User: The target is a dinitrogenase iron-molybdenum cofactor biosynthesis domain-containing protein from Methanobacterium.

Target sequence: MGDDQIKNILFPTEDEMGLNSPICPHFGKTPYLTLLKVEDDIIMDLKVFETQGRHAGGHATAAEVVLINDGDVVICGNLGGKAVEILGNGGVQVFSGANGTVSQAFHQWKNEDLKPGSLEPCTEGHH

Starting antibody Fv: VH: EVQLVQSGAEVKKPGESLRISCKGSGYDITYSYIEWVRQMPGKGLEWMGDIVPAISATTYSPSFQGHVTISADKSISTAYLQWSSLKASDTAMYYCARRDDKAGDSLGYWGQGTLVTVSS VL: DIVMTQTPLSLPVTPGEPASISCKSSQSLQIPGVPNNYLTWYLQKPGQSPQLLIYWASKRASGVPDRFSGSGSGTDFTLKISRVEAEDVGVYYCQNILYAPFTFGQGTKLEIK

Structure prediction before any mutation:
């Protein structure tokens, strides 16, 4: 087997503080995405990307950043149906209902405490 | 076999414009991070900036911000490095390189380099 | 900006002998909770483009001989060649790959004496 079971897991986040970053509740307007590359529940790599929500440095939408970085999983609070469609067409599995920090959301996902594929409003009326 | 093929050597005068290119051969660079690295004669490597061609997202080293333009044409799998007004101090070898996600996003693939000579 | 400092800048070696190159960063290249260090080593042979040797401080890139090894964490990193061969001549660079700008060290020129 050439695969090492590495998963690219992305989280919309309010800042660049890595595992301690709070989950941004608005996927489509998130200023950052935090990527964890995980193998056998071990965090092998952590990267932070600016998105269009951060007007000083971000040019890409959150969904674009996920796809460009070969995202396997998105763990978020909420996201809109357009984002679900774009990510689903890219083969990305979405889990919703996460809160707290990246570390806490990652634990929620590992413990199967999150629901896959939820289509709830994630922005202040923008979708 | 993945290759980055750069445009040929250039001899220019101060004040002239120039655009050099980096094209993916056997690989579409559209969704890759393509990075530019300068090496002045007899000197070390300097990171200049990068681009993701698919979305034209760029990052520049502060040392090069405002001095060069990094761009891409995704329809032909090509990234560009451009000067509007060359200086003699721009004389250098310029490499493009691509991140290798199987090597921790290190620069695993390098173009052959484009030598730019700027002299009166 | 993260400043990368290599020593020595010039390293004459007799073939078959070991070589060691130090790279120090002005900031930690490790993220808490993530075991890997964001440090890459390259070799630029005379007249060639740079080639990747070591990533994440200690992982050999594909096709790199076992005589090359990397070690270190945080701010202090080392590249070792257990037995230098003539083909190892060139300039070795470390690079920060944690935060942009992704700065290089000054380079270490390895040569046969």
């Amino acid at each position: 087997m050439g695969d090492d079971q590495i998963k690219n897991i992305l989280f919309p986040t309010e800042d660049e503080m890595g595992l301690n970053s709070p989950i941004c509740p608005h996927f489509g307007k998130t200023p950052y995405l935090t990527l964890l590359k995980v193998e056998d529940d071990i965090i092998m790599d952590l990267k932070v990307f600016e998105t269009q929500g951060r007007h000083a440095g971000g040019h890409a939408t959150a969904a674009e950043v996920v796809l460009i970085n070969d995202g396997d999983v998105v763990i978020c609070g909420n996201l809109g149906g357009k984002a679900v469609e774009i990510l689903g067409n890219g083969g990305v599995q979405v889990f919703s209902g996460a809160n707290g920090t990246v570390s806490q959301a990652f634990h929620q996902w590992k413990n199967e405490d999150l629901k896959p594929g939820s289509l709830e409003p994630c922005t202040e009326g923008h979708h | 076999e993945v290759q980055l093929v750069q445009s040929g050597a250039e001899v220019k005068k101060p004040g002239e414009s120039l655009r050099i290119s980096c094209k993916g051969s056997g690989y579409d660079i559209t969704y890759s991070y393509i990075e530019w690295v300068r090496q002045m004669p007899g000197k070390g490597l300097e990171w200049m900036g990068d681009i993701v061609p698919a979305i034209s997202a760029t990052t520049y080293s502060p040392s090069f911000q405002g001095h060069v333009t990094i761009s891409a044409d995704k329809s032909i799998s090509t990234a560009y490095l451009q000067w509007s007004s060359l200086k003699a101090s721009d004389t250098a070898m310029y490499y493009c390189a691509r991140r290798d996600d199987k090597a921790g996003d290190s620069l695993g693939y390098w173009g052959q380099g484009t030598l730019v000579t700027v002299s009166s | 900006d993260i400043v990368m400092t290599q020593t020595p800048l010039s390293l004459p070696v007799t073939p078959g002998e070991p070589a060691s190159i130090s790279c120090k960063s002005s900031q930690s290249l490790q993220i808490p909770g993530v075991p890997n260090n964001y440090l890459t080593w390259y070799l630029q042979k005379p007249g060639q483009s740079p080639q990747l040797l070591i990533y994440w401080a200690s992982k050999r890139a594909s096709g790199v001989p076992d005589r090359f090894s990397g070690s270190g964490s945080g701010t202090d990193f080392t590249l070792k060649i257990s037995r230098v061969e003539a083909e190892d001549v060139g300039v070795y660079y470390c690079q920060n790959i944690l935060y942009a700008p992704f700065t290089f060290g000054q380079g270490t020129k390895l040569e046969i004496k």

Advisor: All structures and binding changes discussed here are a computational model's predictions, not experimental observations.

User: Numbering each chain sequentially, what do heavy D105N and light I31V do to the starting reference?

Advisor: Heavy D105, in CDR-H3, forms a salt bridge with target K47 and lies near the similarly charged target D45. Light I31, in CDR-L1, rests on target L46. Predicted binding is much weaker, so the reference stays. The model cannot place this mutant reliably. Losing the salt bridge may matter, but either mutation could be responsible.

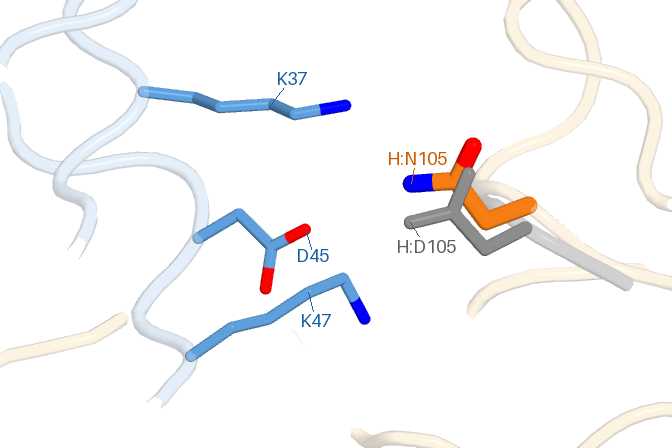
Heavy D105N laid onto the starting pose, with the old side chain gray, the new one orange, and target K37, D45 and K47 blue. The close-ups each come from a single predicted structure, whose polar contacts are dashed; the description keeps to bonds found in a majority of the models.

User: What about heavy A54L with heavy D101H?

Advisor: Heavy A54, in CDR-H2, has no consistent contact, and heavy D101, in CDR-H3, sits near the acidic target D70. This mutant comes out far ahead in the prediction and becomes the reference.

Heavy L54 lies against target E64 and I68. Heavy H101 meets target N69 and D70, hydrogen-bonds to the backbone of target I68, and bonds through its own backbone to target N8 and K37. The pose shifts, bringing heavy Y31 and Y33 onto target L67 and I68 and taking light I31 off target L46. Added hydrophobic contact and reduced repulsion are both plausible causes.

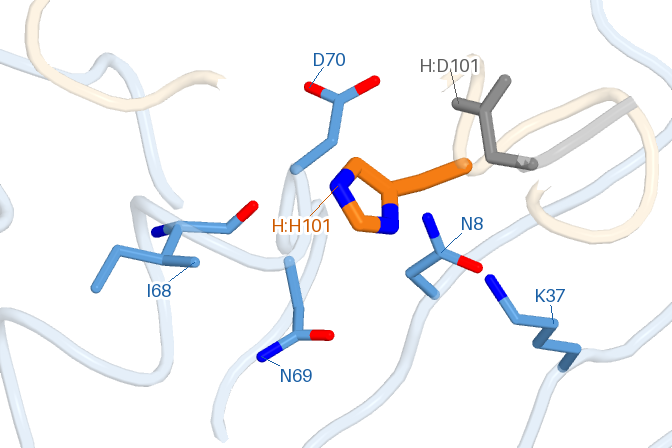
Heavy D101H with target N8, K37, I68, N69 and D70.

User: How do heavy Y33V and light V34K fare?

Advisor: Heavy Y33, in CDR-H1, covers target I68, while light V34, in CDR-L1, only grazes target D45 and L46. Predicted affinity falls sharply, and neither mutation is kept. Heavy V33 has no lasting contact, and light K34 hydrogen-bonds to the backbone of target L46. Valine seems too short to replace the ring, though the lysine may share the blame.

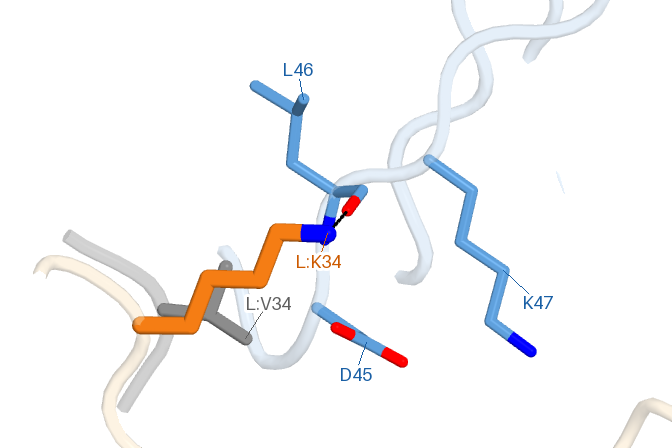
Light V34K beside target D45, L46 and K47.

User: And light Y38F alone?

Advisor: This CDR-L1 tyrosine leans on target D45 and hydrogen-bonds to it. Predicted binding is about the same, so the reference stands. Phenylalanine keeps the contact without the hydrogen bond, suggesting that the hydroxyl adds little.

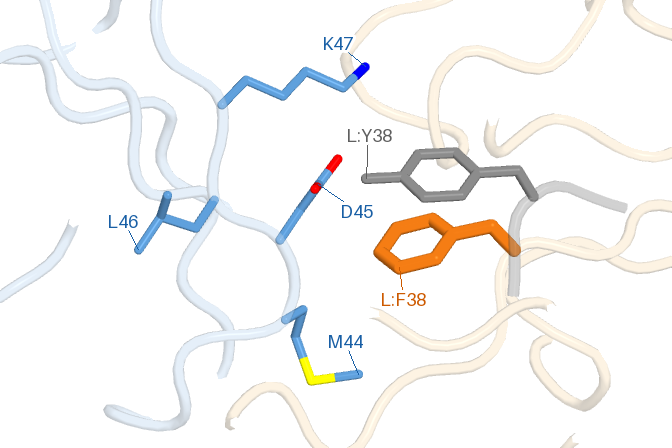
Light Y38F with target M44, D45, L46 and K47.

User: What happens with heavy K102H and light N36R?

Advisor: Heavy K102, in CDR-H3, touches target I6 and N8 and forms salt bridges with target D70 and D72. Light N36, in CDR-L1, hydrogen-bonds to the backbone of target M44. The pair is expected to hurt and is dropped.

Heavy H102 hydrogen-bonds to target N8 and D72, while light R36 keeps the backbone bond and settles against target M44. A mostly neutral histidine probably suits the acidic patch less than lysine, even though heavy R98 now pairs with target D70. The light mutation could also contribute.

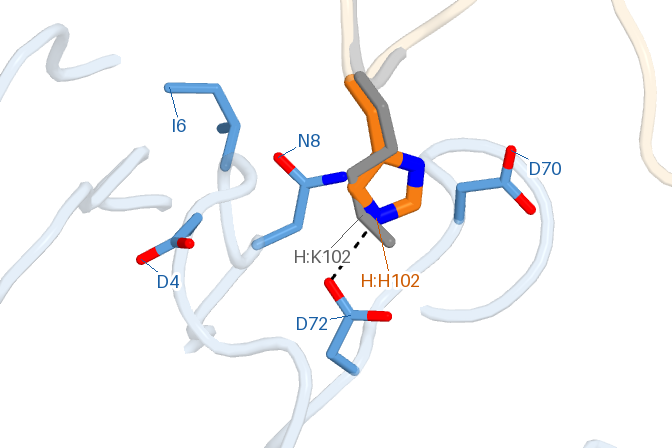
Heavy K102H among target I6, N8, D70 and D72.

User: What do heavy Y31S and heavy Y33R do together?

Advisor: These CDR-H1 tyrosines sit on target L67 and I68, respectively. By the model, the mutant is far less likely to bind, and the reference is unchanged. No dependable pose emerges, but a small polar residue and a charged one presumably cover this hydrophobic helix surface poorly.

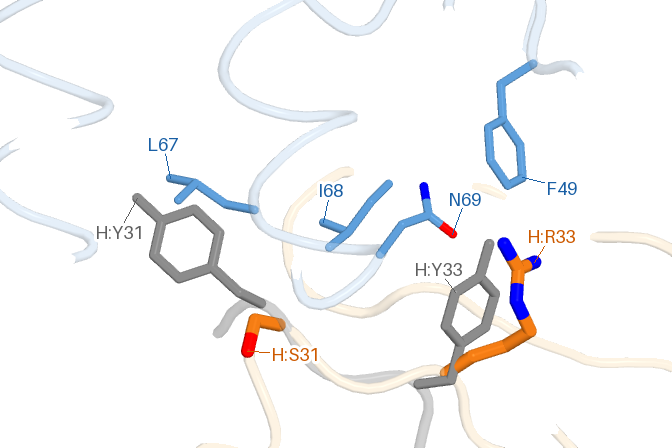
Heavy Y31S and Y33R with target F49, L67, I68 and N69.

User: How about heavy D105P?

Advisor: In the current reference, heavy D105 forms salt bridges with target K37 and K47, still near target D45. Proline comes out far behind in the prediction, so aspartate stays. The mutant's pose is uncertain. Both asparagine and proline remove the charge, which suggests the lysines need an acidic partner, and proline may also distort the loop.

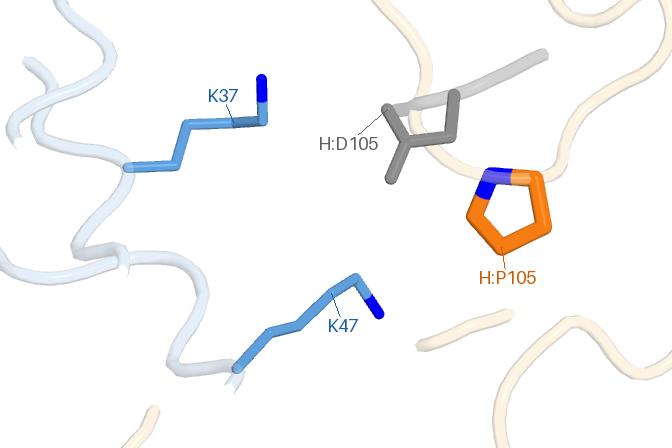
Heavy D105P near target K37 and K47.

User: What comes of heavy I55D with light Y55F?

Advisor: Heavy I55, in CDR-H2, contacts target A60, and the framework residue light Y55 just brushes target I6. Predicted binding is stronger, making this the new reference.

Heavy D55 forms a salt bridge with target R54, lies along target G58 and H59, and hydrogen-bonds to the latter's backbone. Light F55 sits more fully on target I6. Aspartate may suit the loop's polar groups, and phenylalanine the isoleucine, but their effects cannot be separated.

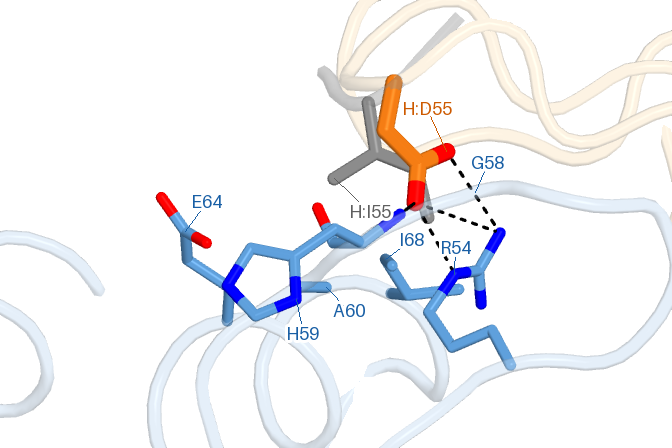
Heavy I55D with target R54, G58, H59 and A60.

User: What does light Y38R do?

Advisor: The tyrosine still touches and hydrogen-bonds to target D45. With arginine, predicted affinity rises, and the mutation joins the reference. Light R38 forms a salt bridge with target D45, hydrogen-bonds to the backbone of target L46 and lies against target K47. Elsewhere, heavy D55 and D100 gain bonds to the backbones of target A60 and G2, respectively. Since phenylalanine makes little difference here, arginine's charge and reach are the likely advantage.

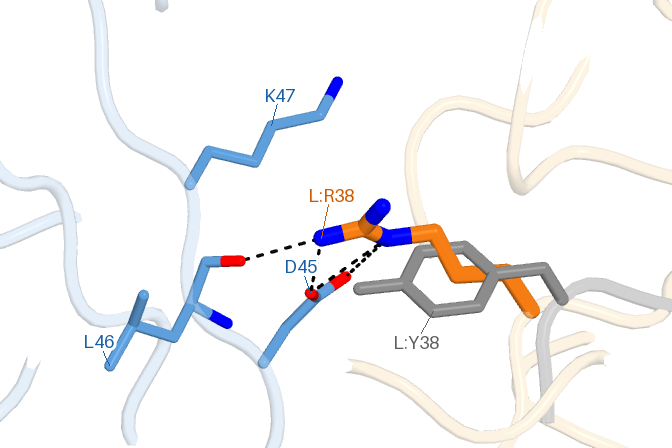
Light Y38R beside target D45, L46 and K47.

User: And light I31R?

Advisor: Light I31 now rests against target D45. This mutation is expected to hurt badly and is not kept. The arginine hydrogen-bonds to the backbone of target L46, with no salt bridge to target D45. Meanwhile, heavy D100, H101 and K102 lose hydrogen bonds to target G2, N8 and D3, respectively. The longer side chain may unsettle how CDR-H3 sits.

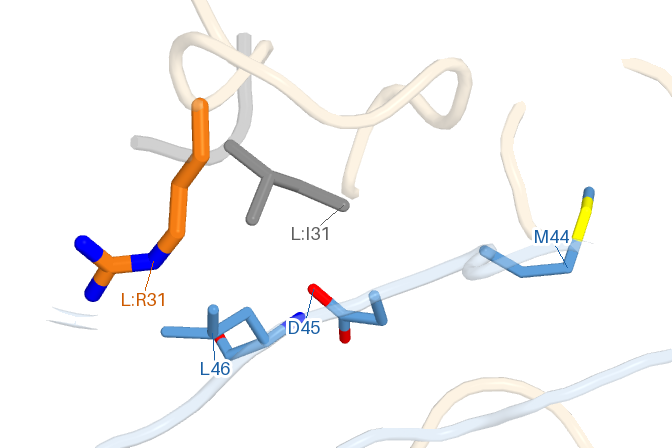
Light I31R with target M44, D45 and L46.

User: What about heavy K102R with light S62R?

Advisor: Heavy K102 touches target G2, shares a backbone hydrogen bond with target D3 and pairs with target D72. Light S62, in CDR-L2, skims target M1 and G2. Predicted affinity holds roughly level, so the reference remains.

Heavy R102 keeps those contacts, adding a salt bridge with target D70 and bonds to the backbones of target I6 and D70. Light R62 reaches target M1, while heavy H101 loses its bond to target N8. Either positive residue seems acceptable at heavy 102, and the extra contacts bring no clear gain.

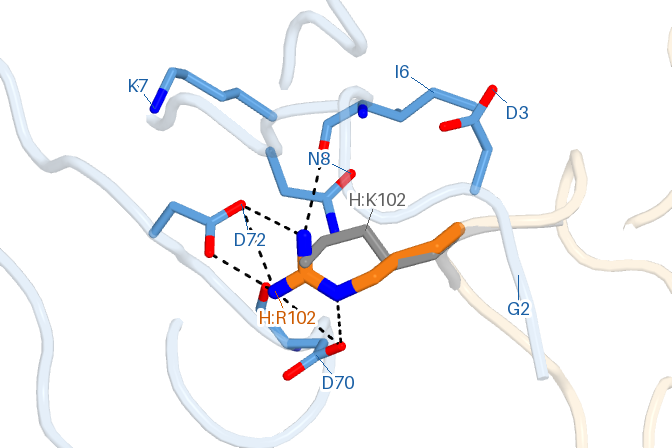
Heavy K102R among target G2, D3, I6, D70 and D72.

User: How do heavy Y33P and light I31V compare with the reference?

Advisor: Heavy Y33 lies on target I68, and light I31 on target D45. The mutant comes out behind in the prediction and is set aside. Both replacements scarcely reach those partners, and heavy L54 also slips off target I68. Smaller side chains probably loosen the fit, though neither mutation is isolated.

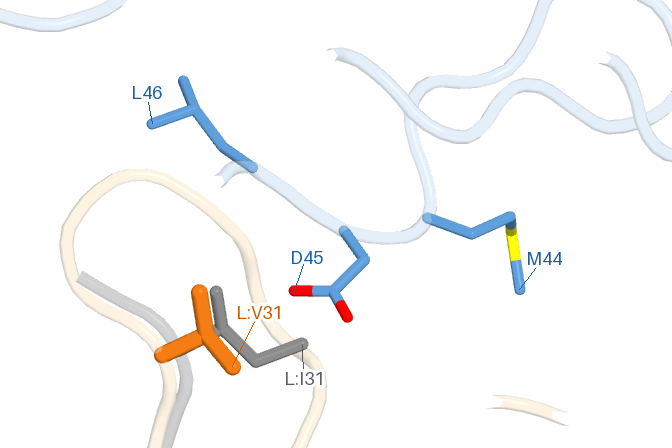
Light I31V near target M44, D45 and L46.

User: What happens with heavy Y31D?

Advisor: Heavy Y31 spans target L67 and I68. Predicted binding is far weaker, so tyrosine stays. Aspartate touches only target L67, and heavy T58 and D100 lose hydrogen bonds to the target backbone. Together with the serine-containing mutant, this suggests that the patch needs a large, mostly nonpolar partner.

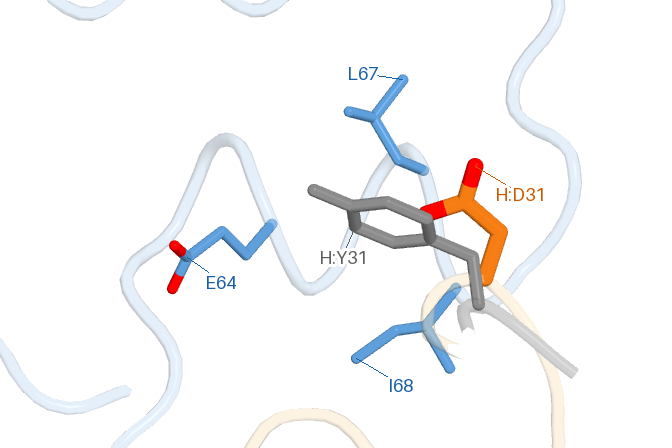
Heavy Y31D with target E64, L67 and I68.

User: And heavy A57V with heavy Y109F?

Advisor: Heavy A57, in CDR-H2, touches target A56, and heavy Y109, in CDR-H3, touches target M1. The model finds the mutant about as likely to bind, leaving the reference in place. Neither new residue holds a steady contact, and heavy D55, T58 and D100 lose bonds to the target backbone. The contacts do not explain why this costs so little.

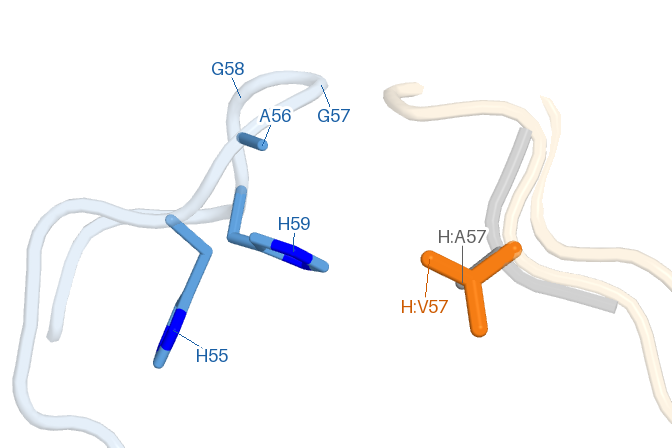
Heavy A57V beside target H55, A56, G57, G58 and H59.

User: Which design is best overall, and what does this target want?

Advisor: The best carries heavy A54L, I55D and D101H with light Y38R and Y55F, and its predicted binding is much stronger than the starting design's.

Final sequences: VH: EVQLVQSGAEVKKPGESLRISCKGSGYDITYSYIEWVRQMPGKGLEWMGDIVPLDSATTYSPSFQGHVTISADKSISTAYLQWSSLKASDTAMYYCARRDHKAGDSLGYWGQGTLVTVSS VL: DIVMTQTPLSLPVTPGEPASISCKSSQSLQIPGVPNNRLTWYLQKPGQSPQLLIFWASKRASGVPDRFSGSGSGTDFTLKISRVEAEDVGVYYCQNILYAPFTFGQGTKLEIK

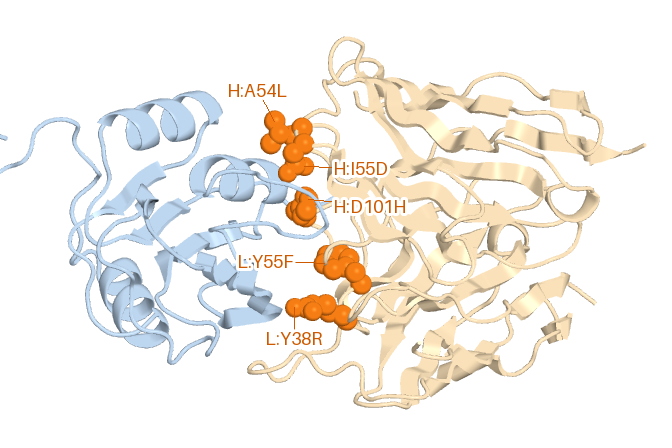
The whole final complex, with the target pale blue, the binder pale orange and side chains that differ from the start as orange spheres.

The predictions favor large aromatic or aliphatic side chains over target L67 and I68, supplied by heavy Y31, Y33 and L54. They also favor matched charges: heavy D105 for target K37 and K47, light R38 for target D45, and lysine or arginine at heavy 102 for target D72. Histidine at heavy 101 near target D70, aspartate at heavy 55 by the target H59 backbone, and phenylalanine at light 55 on target I6 look suitable too, though, like heavy L54, each is supported only as part of a pair.

The model argues against shrinking or charging the heavy CDR-H1 tyrosines, removing the acid at heavy 105, or replacing light I31, even with an arginine near target D45. It favors side chains that preserve the surrounding fit over those that merely add contacts.